Substitutions in a minibinder designed against a Tat signal domain protein

The target was a Tat pathway signal sequence domain protein from Acetobacteraceae. Its site was a patch of strands with exposed hydrophobic side chains, bordered by glutamines and by loops bearing arginines. All structures and binding effects described here were computed, and none was measured.

Target sequence: MRKLLLAAFAAASLAGPVLAQGSAVPGSAGGGHGHADQGPHGGRMQDVVGVHAELLVIERKVTIHLYDEGSKPVPAAGFSGSLLIGTGQAREVVQLAPGEGNSLVGEARTAPARGAAVTMQIKNPAGRSAQARF

Starting binder, 94 residues: GEEEAEELVDELFEKLEDIGDDREFALEAFYSFLREYREEFDEAFFEILLRRLRRYARRRNRRIGRDLMKIAEFYYENGDDDEAVDRIVERILQ

Structure prediction before any mutation:
């Protein structure tokens, strides 16, 4: 009864060296604080469960990108999590699922306001869980 | 079926365990679960859920467990009225 799709479509033909100078600016901290306030996609950053997490919100789509301590993308497969977004009557929980690459993705019922408070609960593949506030 | 309901409820309580004592997060995650599985939420599902909530209230967090039972009971009776359920959730959180 479960509609599980899929074939693990590995197929990917991968591209050759896609590295065409795409990494102009690393997501490293600028100056004296522990890591940058903005990540490579311009999202807010937090440390949790041994990774750096970058929060992006575009309309109703919410994305968490994961990076290791060297600022390299970490596959999102095996992670799970939820976001509590907003306060008061506008708050809601958004479940996250692994998307492509290093992304955990979810969809809010209502587009979050700019600067809305976000609390993340996240669990890594080793079973460790923690919360972070953006 | 009953087996599917047990699996969904098990997944819910794993998430509640990970959320811990963050009451606001727990209540909103629970309400999100009820909305997501509205079509599956019949009397048998409700009984399974209440049994696990009673255990949760006894063993993990009494206050959160009681709040979740109030939400579940109200939702079972009024689930088609999202605004009424929103109001009760907010009243409980105040």
């Amino acid at each position: 009864m479960r509609k599980l799709l899929l074939a693990a479509f590995a197929a990917a033909s991968l591209a050759g060296p896609v590295l065409a100078q795409g990494s102009a600016v690393p997501g490293s901290a600028g100056g004296g604080h522990g890591h940058a306030d903005q990540g490579p996609h311009g999202g807010r950053m937090q440390d949790v469960v041994g990774v750096h997490a970058e929060l992006l919100v575009i309309e109703r789509k919410v994305t968490i990108h994961l990076y290791d301590e060297g600022s390299k993308p970490v596959p999102a497969a095996g992670f799970s999590g939820s976001l509590l977004i907003g306060t008061g009557q506008a708050r809601e929980v958004v479940q996250l699922a692994p998307g492509e690459g290093n992304s955990l993705v979810g969809e809010a019922r209502t587009a979050p306001a700019r600067g809305a408070a976000v609390t993340m609960q996240i669990k890594n593949p080793a079973g460790r869980s923690a919360q972070a506030r953006f | 079926g009953e087996e599917e309901a047990e699996e969904l409820v098990d997944e819910l309580f794993e998430k509640l365990e990970d959320i811990g004592d963050d009451r606001e997060f727990a209540l909103e995650a629970f309400y999100s679960f009820l909305r997501e599985y509205r079509e599956e939420f019949d009397e048998a599902f409700f009984e399974i859920l209440l049994r696990r909530l009673r255990r949760y209230a006894r063993r993990r967090n009494r206050r959160i467990g009681r709040d979740l039972m109030k939400i579940a009971e109200f939702y079972y009776e009024n689930g088609d009225d999202d605004e009424a359920v929103d109001r009760i959730v907010e009243r409980i959180l105040q």

At the start, the binder's second helix laid Phe25 across target Leu84, Val93 and their neighbours, while its Glu24 and Glu28 formed salt bridges with target Arg91. Every swap was made in the binder, and each mutant was compared with the parent, the best design up to that point.

The first mutant, with glutamate in place of Arg35, was predicted to be strongly detrimental. Arg35 had rested against the like-charged target Arg109, so an acid might have seemed a better partner, yet the mutant could not be placed reliably on the target. The starting contacts did not explain this.

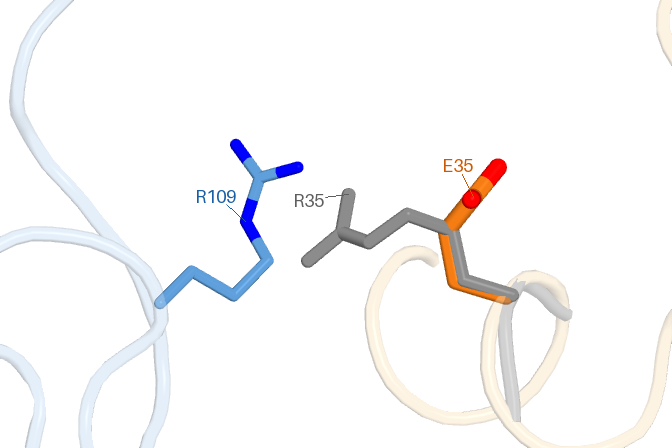
Glutamate (orange) in place of Arg35 (gray), overlaid on the parent's pose, with target Arg109 (blue). Dashes in these pictures mark polar contacts in a single prediction; the text counts only contacts that most of the models share.

The predicted effect of tryptophan in place of Glu28, threonine in place of Ala29 and histidine in place of Glu90 was a large reduction in binding. No dependable pose emerged. Losing the salt bridge to target Arg91 or crowding target Val93 may have contributed.

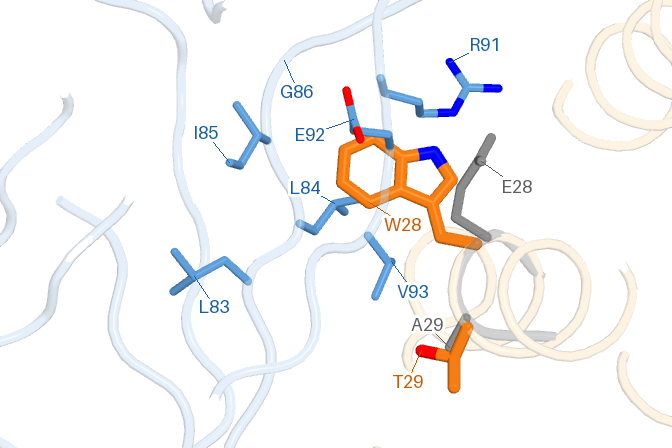
Trp28 and Thr29 overlaid on the parent's pose, with target Leu84, Arg91 and Val93.

Carrying aspartate in place of Glu24, lysine in place of Glu28 and methionine in place of Arg35, the modelled complex appeared far less stable. Its geometry was uncertain, but shortening one acidic partner of target Arg91 and reversing the other's charge plausibly hurt.

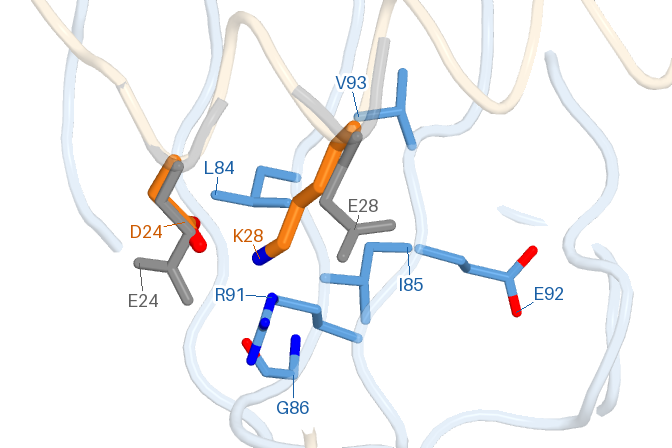
Asp24 and Lys28 overlaid on the parent's pose, with target Leu84 and Arg91.

Bearing aspartate in place of Ser32, leucine in place of Arg35 and isoleucine in place of Leu93, the binder was predicted to bind much less strongly. Ser32 and Leu93 had only grazed target Val93 and Arg91, respectively. The mutant found no clear pose, as with each earlier replacement of Arg35.

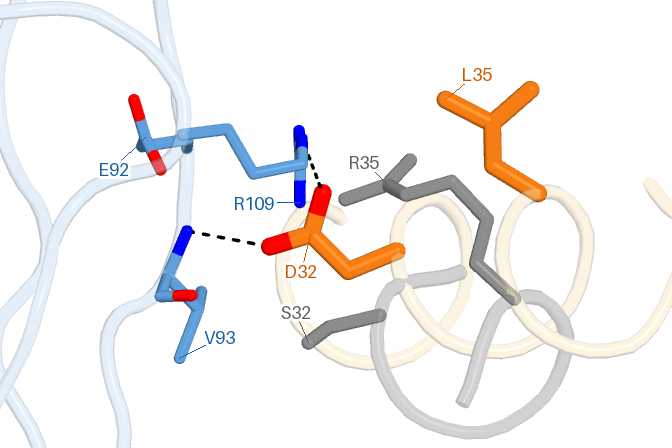
The swaps to Asp32 and Leu35, with target Glu92, Val93 and Arg109.

Set against the parent, a mutant with leucine in place of Ile19, alanine in place of Glu28 and glutamine in place of Arg35 was far inferior in computed binding. It too lacked a reliable pose. Alanine could not keep the salt bridge to target Arg91, though the loss of Arg35 might have sufficed.

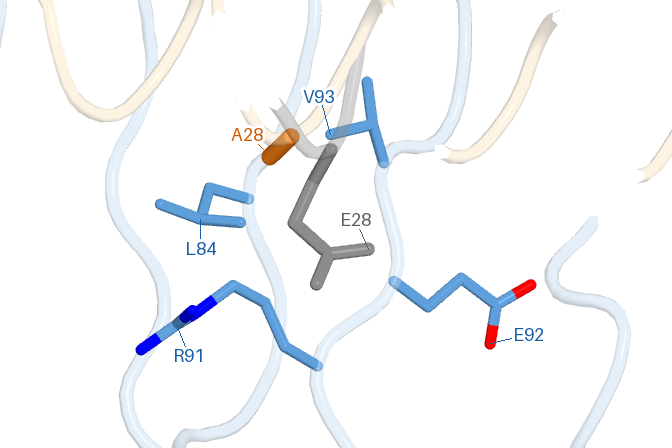
Alanine in place of Glu28, with target Leu84, Arg91 and Val93.

Phenylalanine in place of Leu93 was predicted to be detrimental. The leucine had merely brushed target Arg91, and with the mutant's placement uncertain, the cause remained unclear.

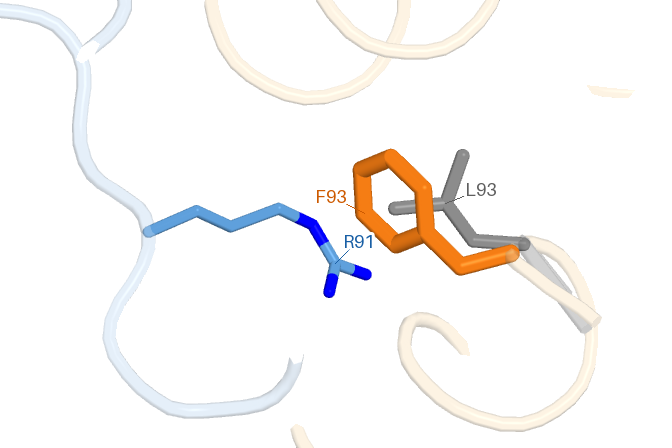
Phenylalanine in place of Leu93, with target Arg91.

The computed effect of asparagine in place of Asp22, threonine in place of Ser32 and valine in place of Ile71 was an improvement in binding. In a binder loop, Asn22 turned a glancing contact with target Gln131 into a hydrogen bond, perhaps because an amide can both donate and accept. Thr32 still only grazed target Val93, and Val71 made no steady contact. No swap was tested alone, and all three passed into the new parent.

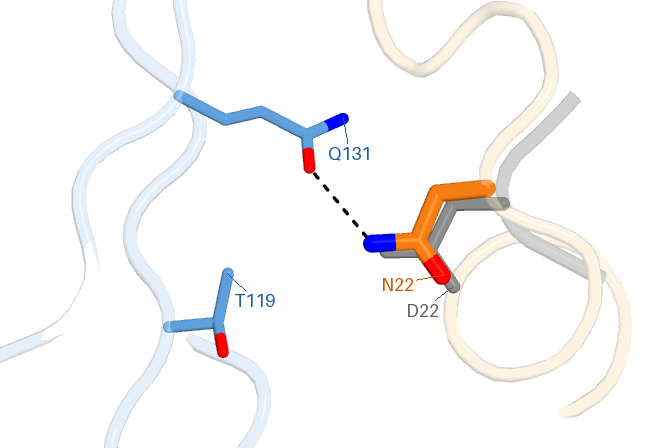
Asparagine in place of Asp22, with target Thr119 and Gln131.

Carrying alanine in place of Lys15, asparagine in place of Asp18 and leucine in place of Ile88, the modelled complex appeared far less stable. The pose shifted, and the first helix lost its hydrogen bond to target Gln95 and its salt bridge to target Lys123. A new backbone hydrogen bond between Asn18 and target Gln121 apparently did not compensate. Leu88 stayed clear of the target.

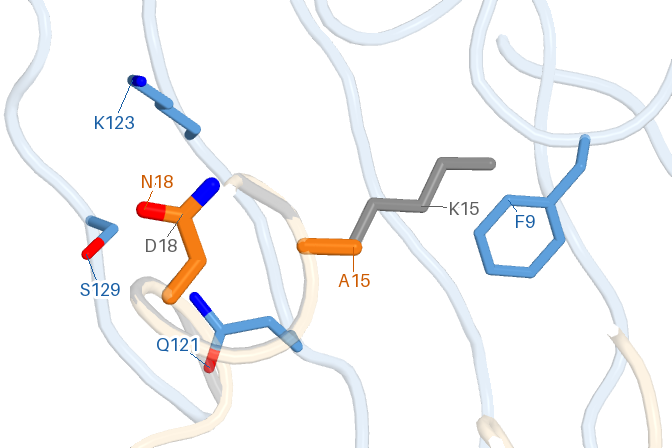
The swaps to Ala15 and Asn18, with the parent overlaid on the new pose and target Phe9, Gln121 and Lys123.

Bearing asparagine in place of Asp18, tyrosine in place of Glu28 and phenylalanine in place of Asp86, the binder was predicted to bind more strongly. Tyr28 lay against target Leu84 and Arg91, and Phe86, on the fifth helix, covered target Gly88 and Gln89, which the aspartate had not engaged. As the pose shifted, binder Ile19 and Asn22 gained hydrogen bonds to target Gln121. Together these contacts seemingly outweighed the salt bridges given up at positions 18 and 28. This mutant became the parent.

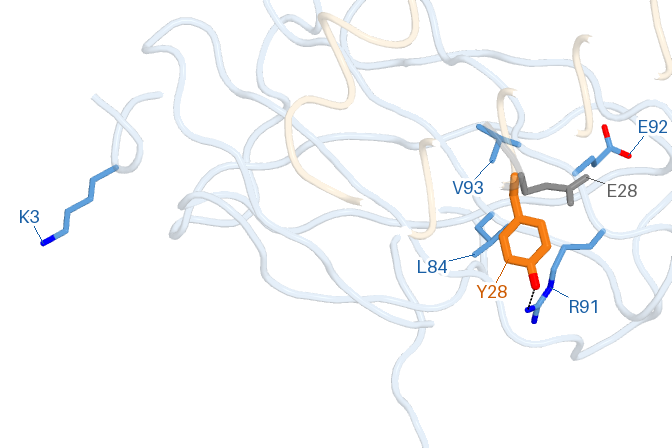
Tyrosine in place of Glu28, with target Leu84, Arg91 and Val93.

Set against this parent, a mutant with alanine in place of Lys15, isoleucine in place of Met69 and glutamate in place of Phe86 was inferior in predicted binding. Glu86 still met target Gly88 and Gln89, perhaps less snugly than a flat ring, while Ala15 and Ile69 made no steady contact. The binder moved and lost its hydrogen bonds to target Gln121.

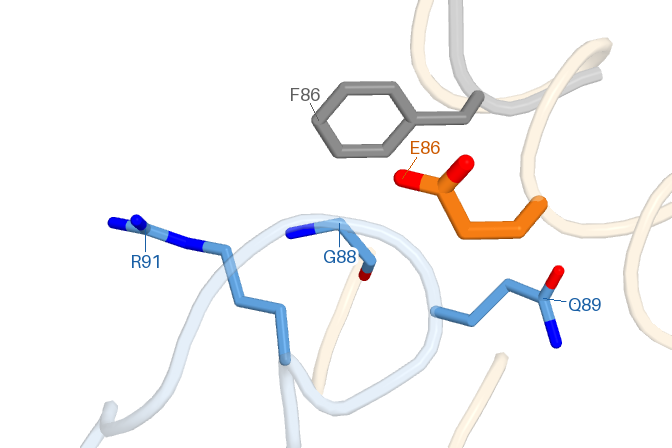
Glutamate in place of Phe86, with target Gly88, Gln89 and Arg91.

Serine in place of Ala29, methionine in place of Tyr31 and leucine in place of Arg35 were together predicted to be detrimental. Ser29 kept the contact with target Val93. However, Tyr31 and Arg35 had both hydrogen-bonded to the backbone of target Gln89, which their nonpolar replacements could not do, a likely reason for the decline.

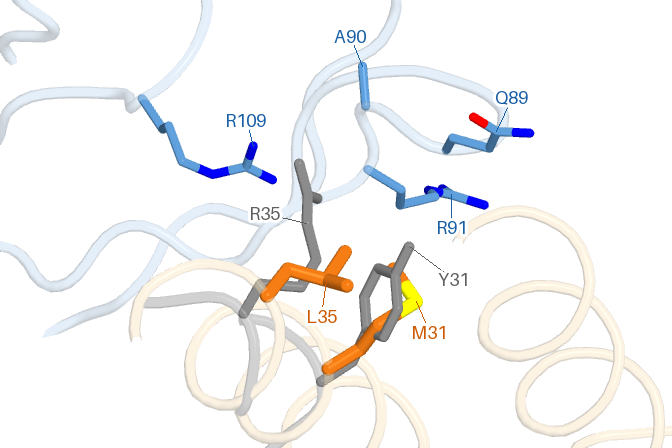
The swaps to Met31 and Leu35, with target Gln89, Arg91 and Arg109.

The predicted effect of isoleucine in place of Leu49 was a reduction in binding. Neither residue steadily touched the target, so the contacts offered no explanation. A β-branched side chain may have disturbed the binder's third helix.

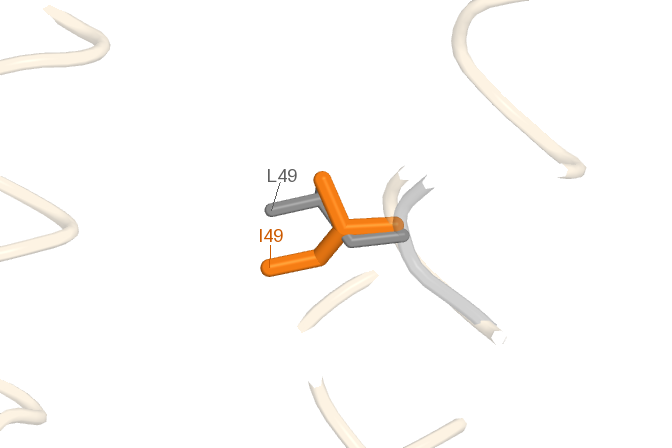
Isoleucine in place of Leu49, with the parent overlaid on the new pose and no target residue nearby.

Carrying valine in place of Thr32, the modelled complex appeared less stable. In the parent, Thr32 hydrogen-bonded to the backbone of target Val93. Valine, similar in shape but lacking the hydroxyl, only pressed against that stretch, and the shifted pose lost the bonds to target Gln121. This suggested that the hydroxyl helped hold the helix in position.

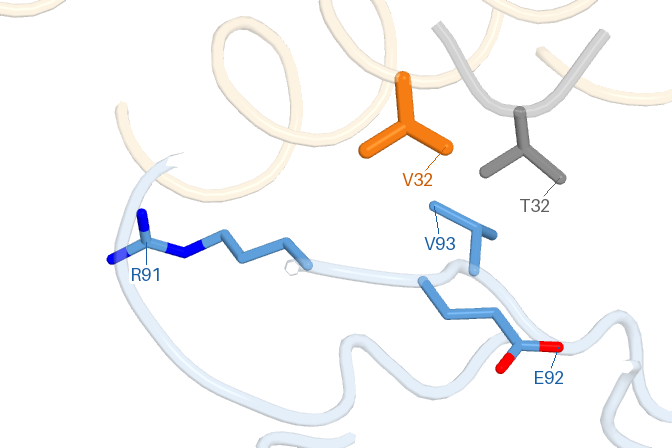
Valine in place of Thr32, with target Arg91, Glu92 and Val93.

Bearing alanine in place of Lys15 alone, the binder was expected to bind more strongly. The lysine had already lost its hydrogen bond to target Gln95, and alanine retained the packing there, possibly at less cost because it is small and favors helices. The pose shifted, bringing binder Thr32 against target Glu92. This swap, previously seen in two losing combinations, was carried forward.

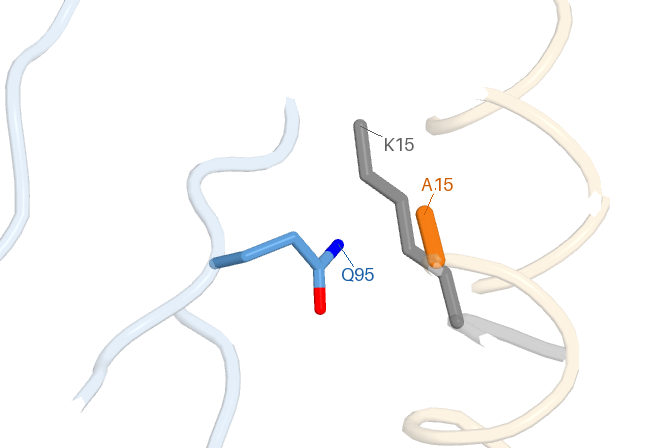
Alanine in place of Lys15, with target Gln95.

Set against the new parent, a mutant with arginine in place of Glu7, lysine in place of Glu14 and glutamate in place of Arg51 was indistinguishable in computed binding. None of these positions held a steady target contact before or after, and the parent was retained.

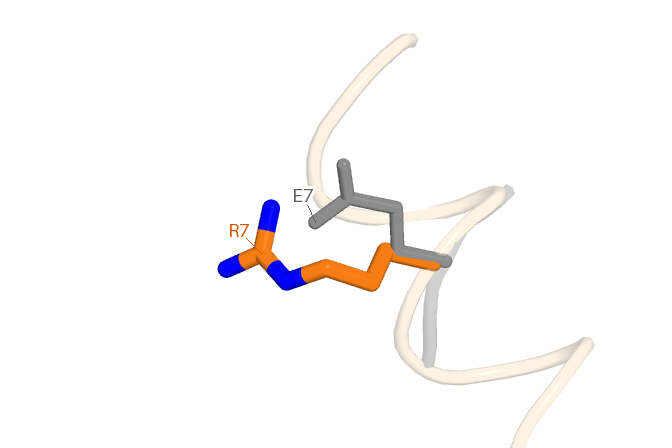
Arginine in place of Glu7, with no target residue nearby.

Leucine in place of Tyr31, aspartate in place of Thr32 and histidine in place of Phe86 were together predicted to be strongly detrimental. Leu31 lost the hydrogen bond to the backbone of target Gln89, and binder Arg35 lost one to that of target Arg91. Asp32 kept its contacts but put an acid against target Glu92, a possible source of repulsion. A new bond from His86 to the backbone of target Gly88 was evidently not enough.

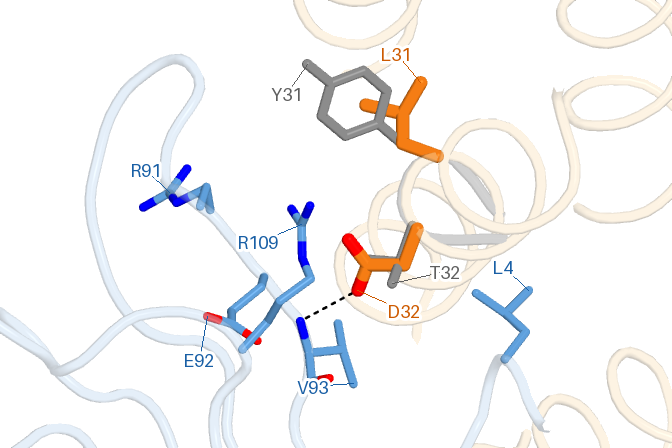
The swaps to Leu31 and Asp32, with the parent overlaid on the new pose and target Arg91, Glu92 and Val93.

The best design carried Ala15, Asn18, Asn22, Tyr28, Thr32, Val71 and Phe86. Its predicted binding was far better than that of the starting binder, and its interface was modelled with confidence.

Final sequence: GEEEAEELVDELFEALENIGDNREFALYAFYTFLREYREEFDEAFFEILLRRLRRYARRRNRRIGRDLMKVAEFYYENGDDDEAVFRIVERILQ

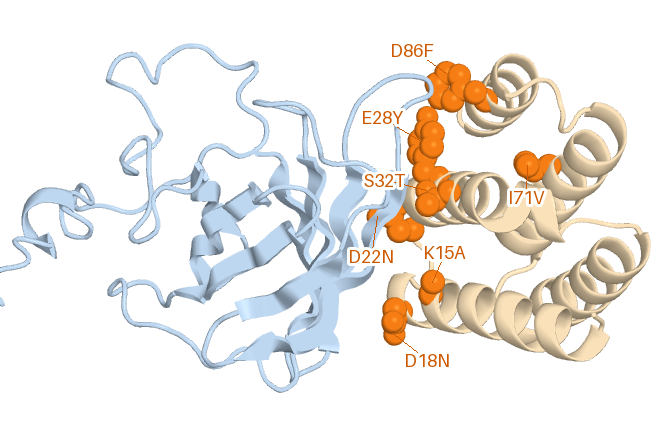
The final complex, with the target pale blue, the binder pale orange and the changed side chains as orange spheres.

Overall, the predictions favored a second helix that covered the target's strands and hydrogen-bonded to its exposed backbone. Aromatic Phe25 and Tyr28 lay over target Leu84, small Ala29 sat on target Val93, and acidic Glu24 paired with target Arg91. The donors Tyr31, Thr32 and Arg35 between them held the backbone of target Gln89, Arg91 and Val93. Around this helix, the favored design had an amide at position 22 for target Gln121 and Gln131, a ring at 86 for target Gly88 and Gln89, and alanine at 15, although the swaps at 22, 28 and 86 were tested only in combination. The predictions argued against replacing Arg35, even to relieve an apparent charge clash, against removing the hydroxyls at 31 and 32, and against assuming that mild hydrophobic swaps, such as those at Leu49 and Leu93, are harmless.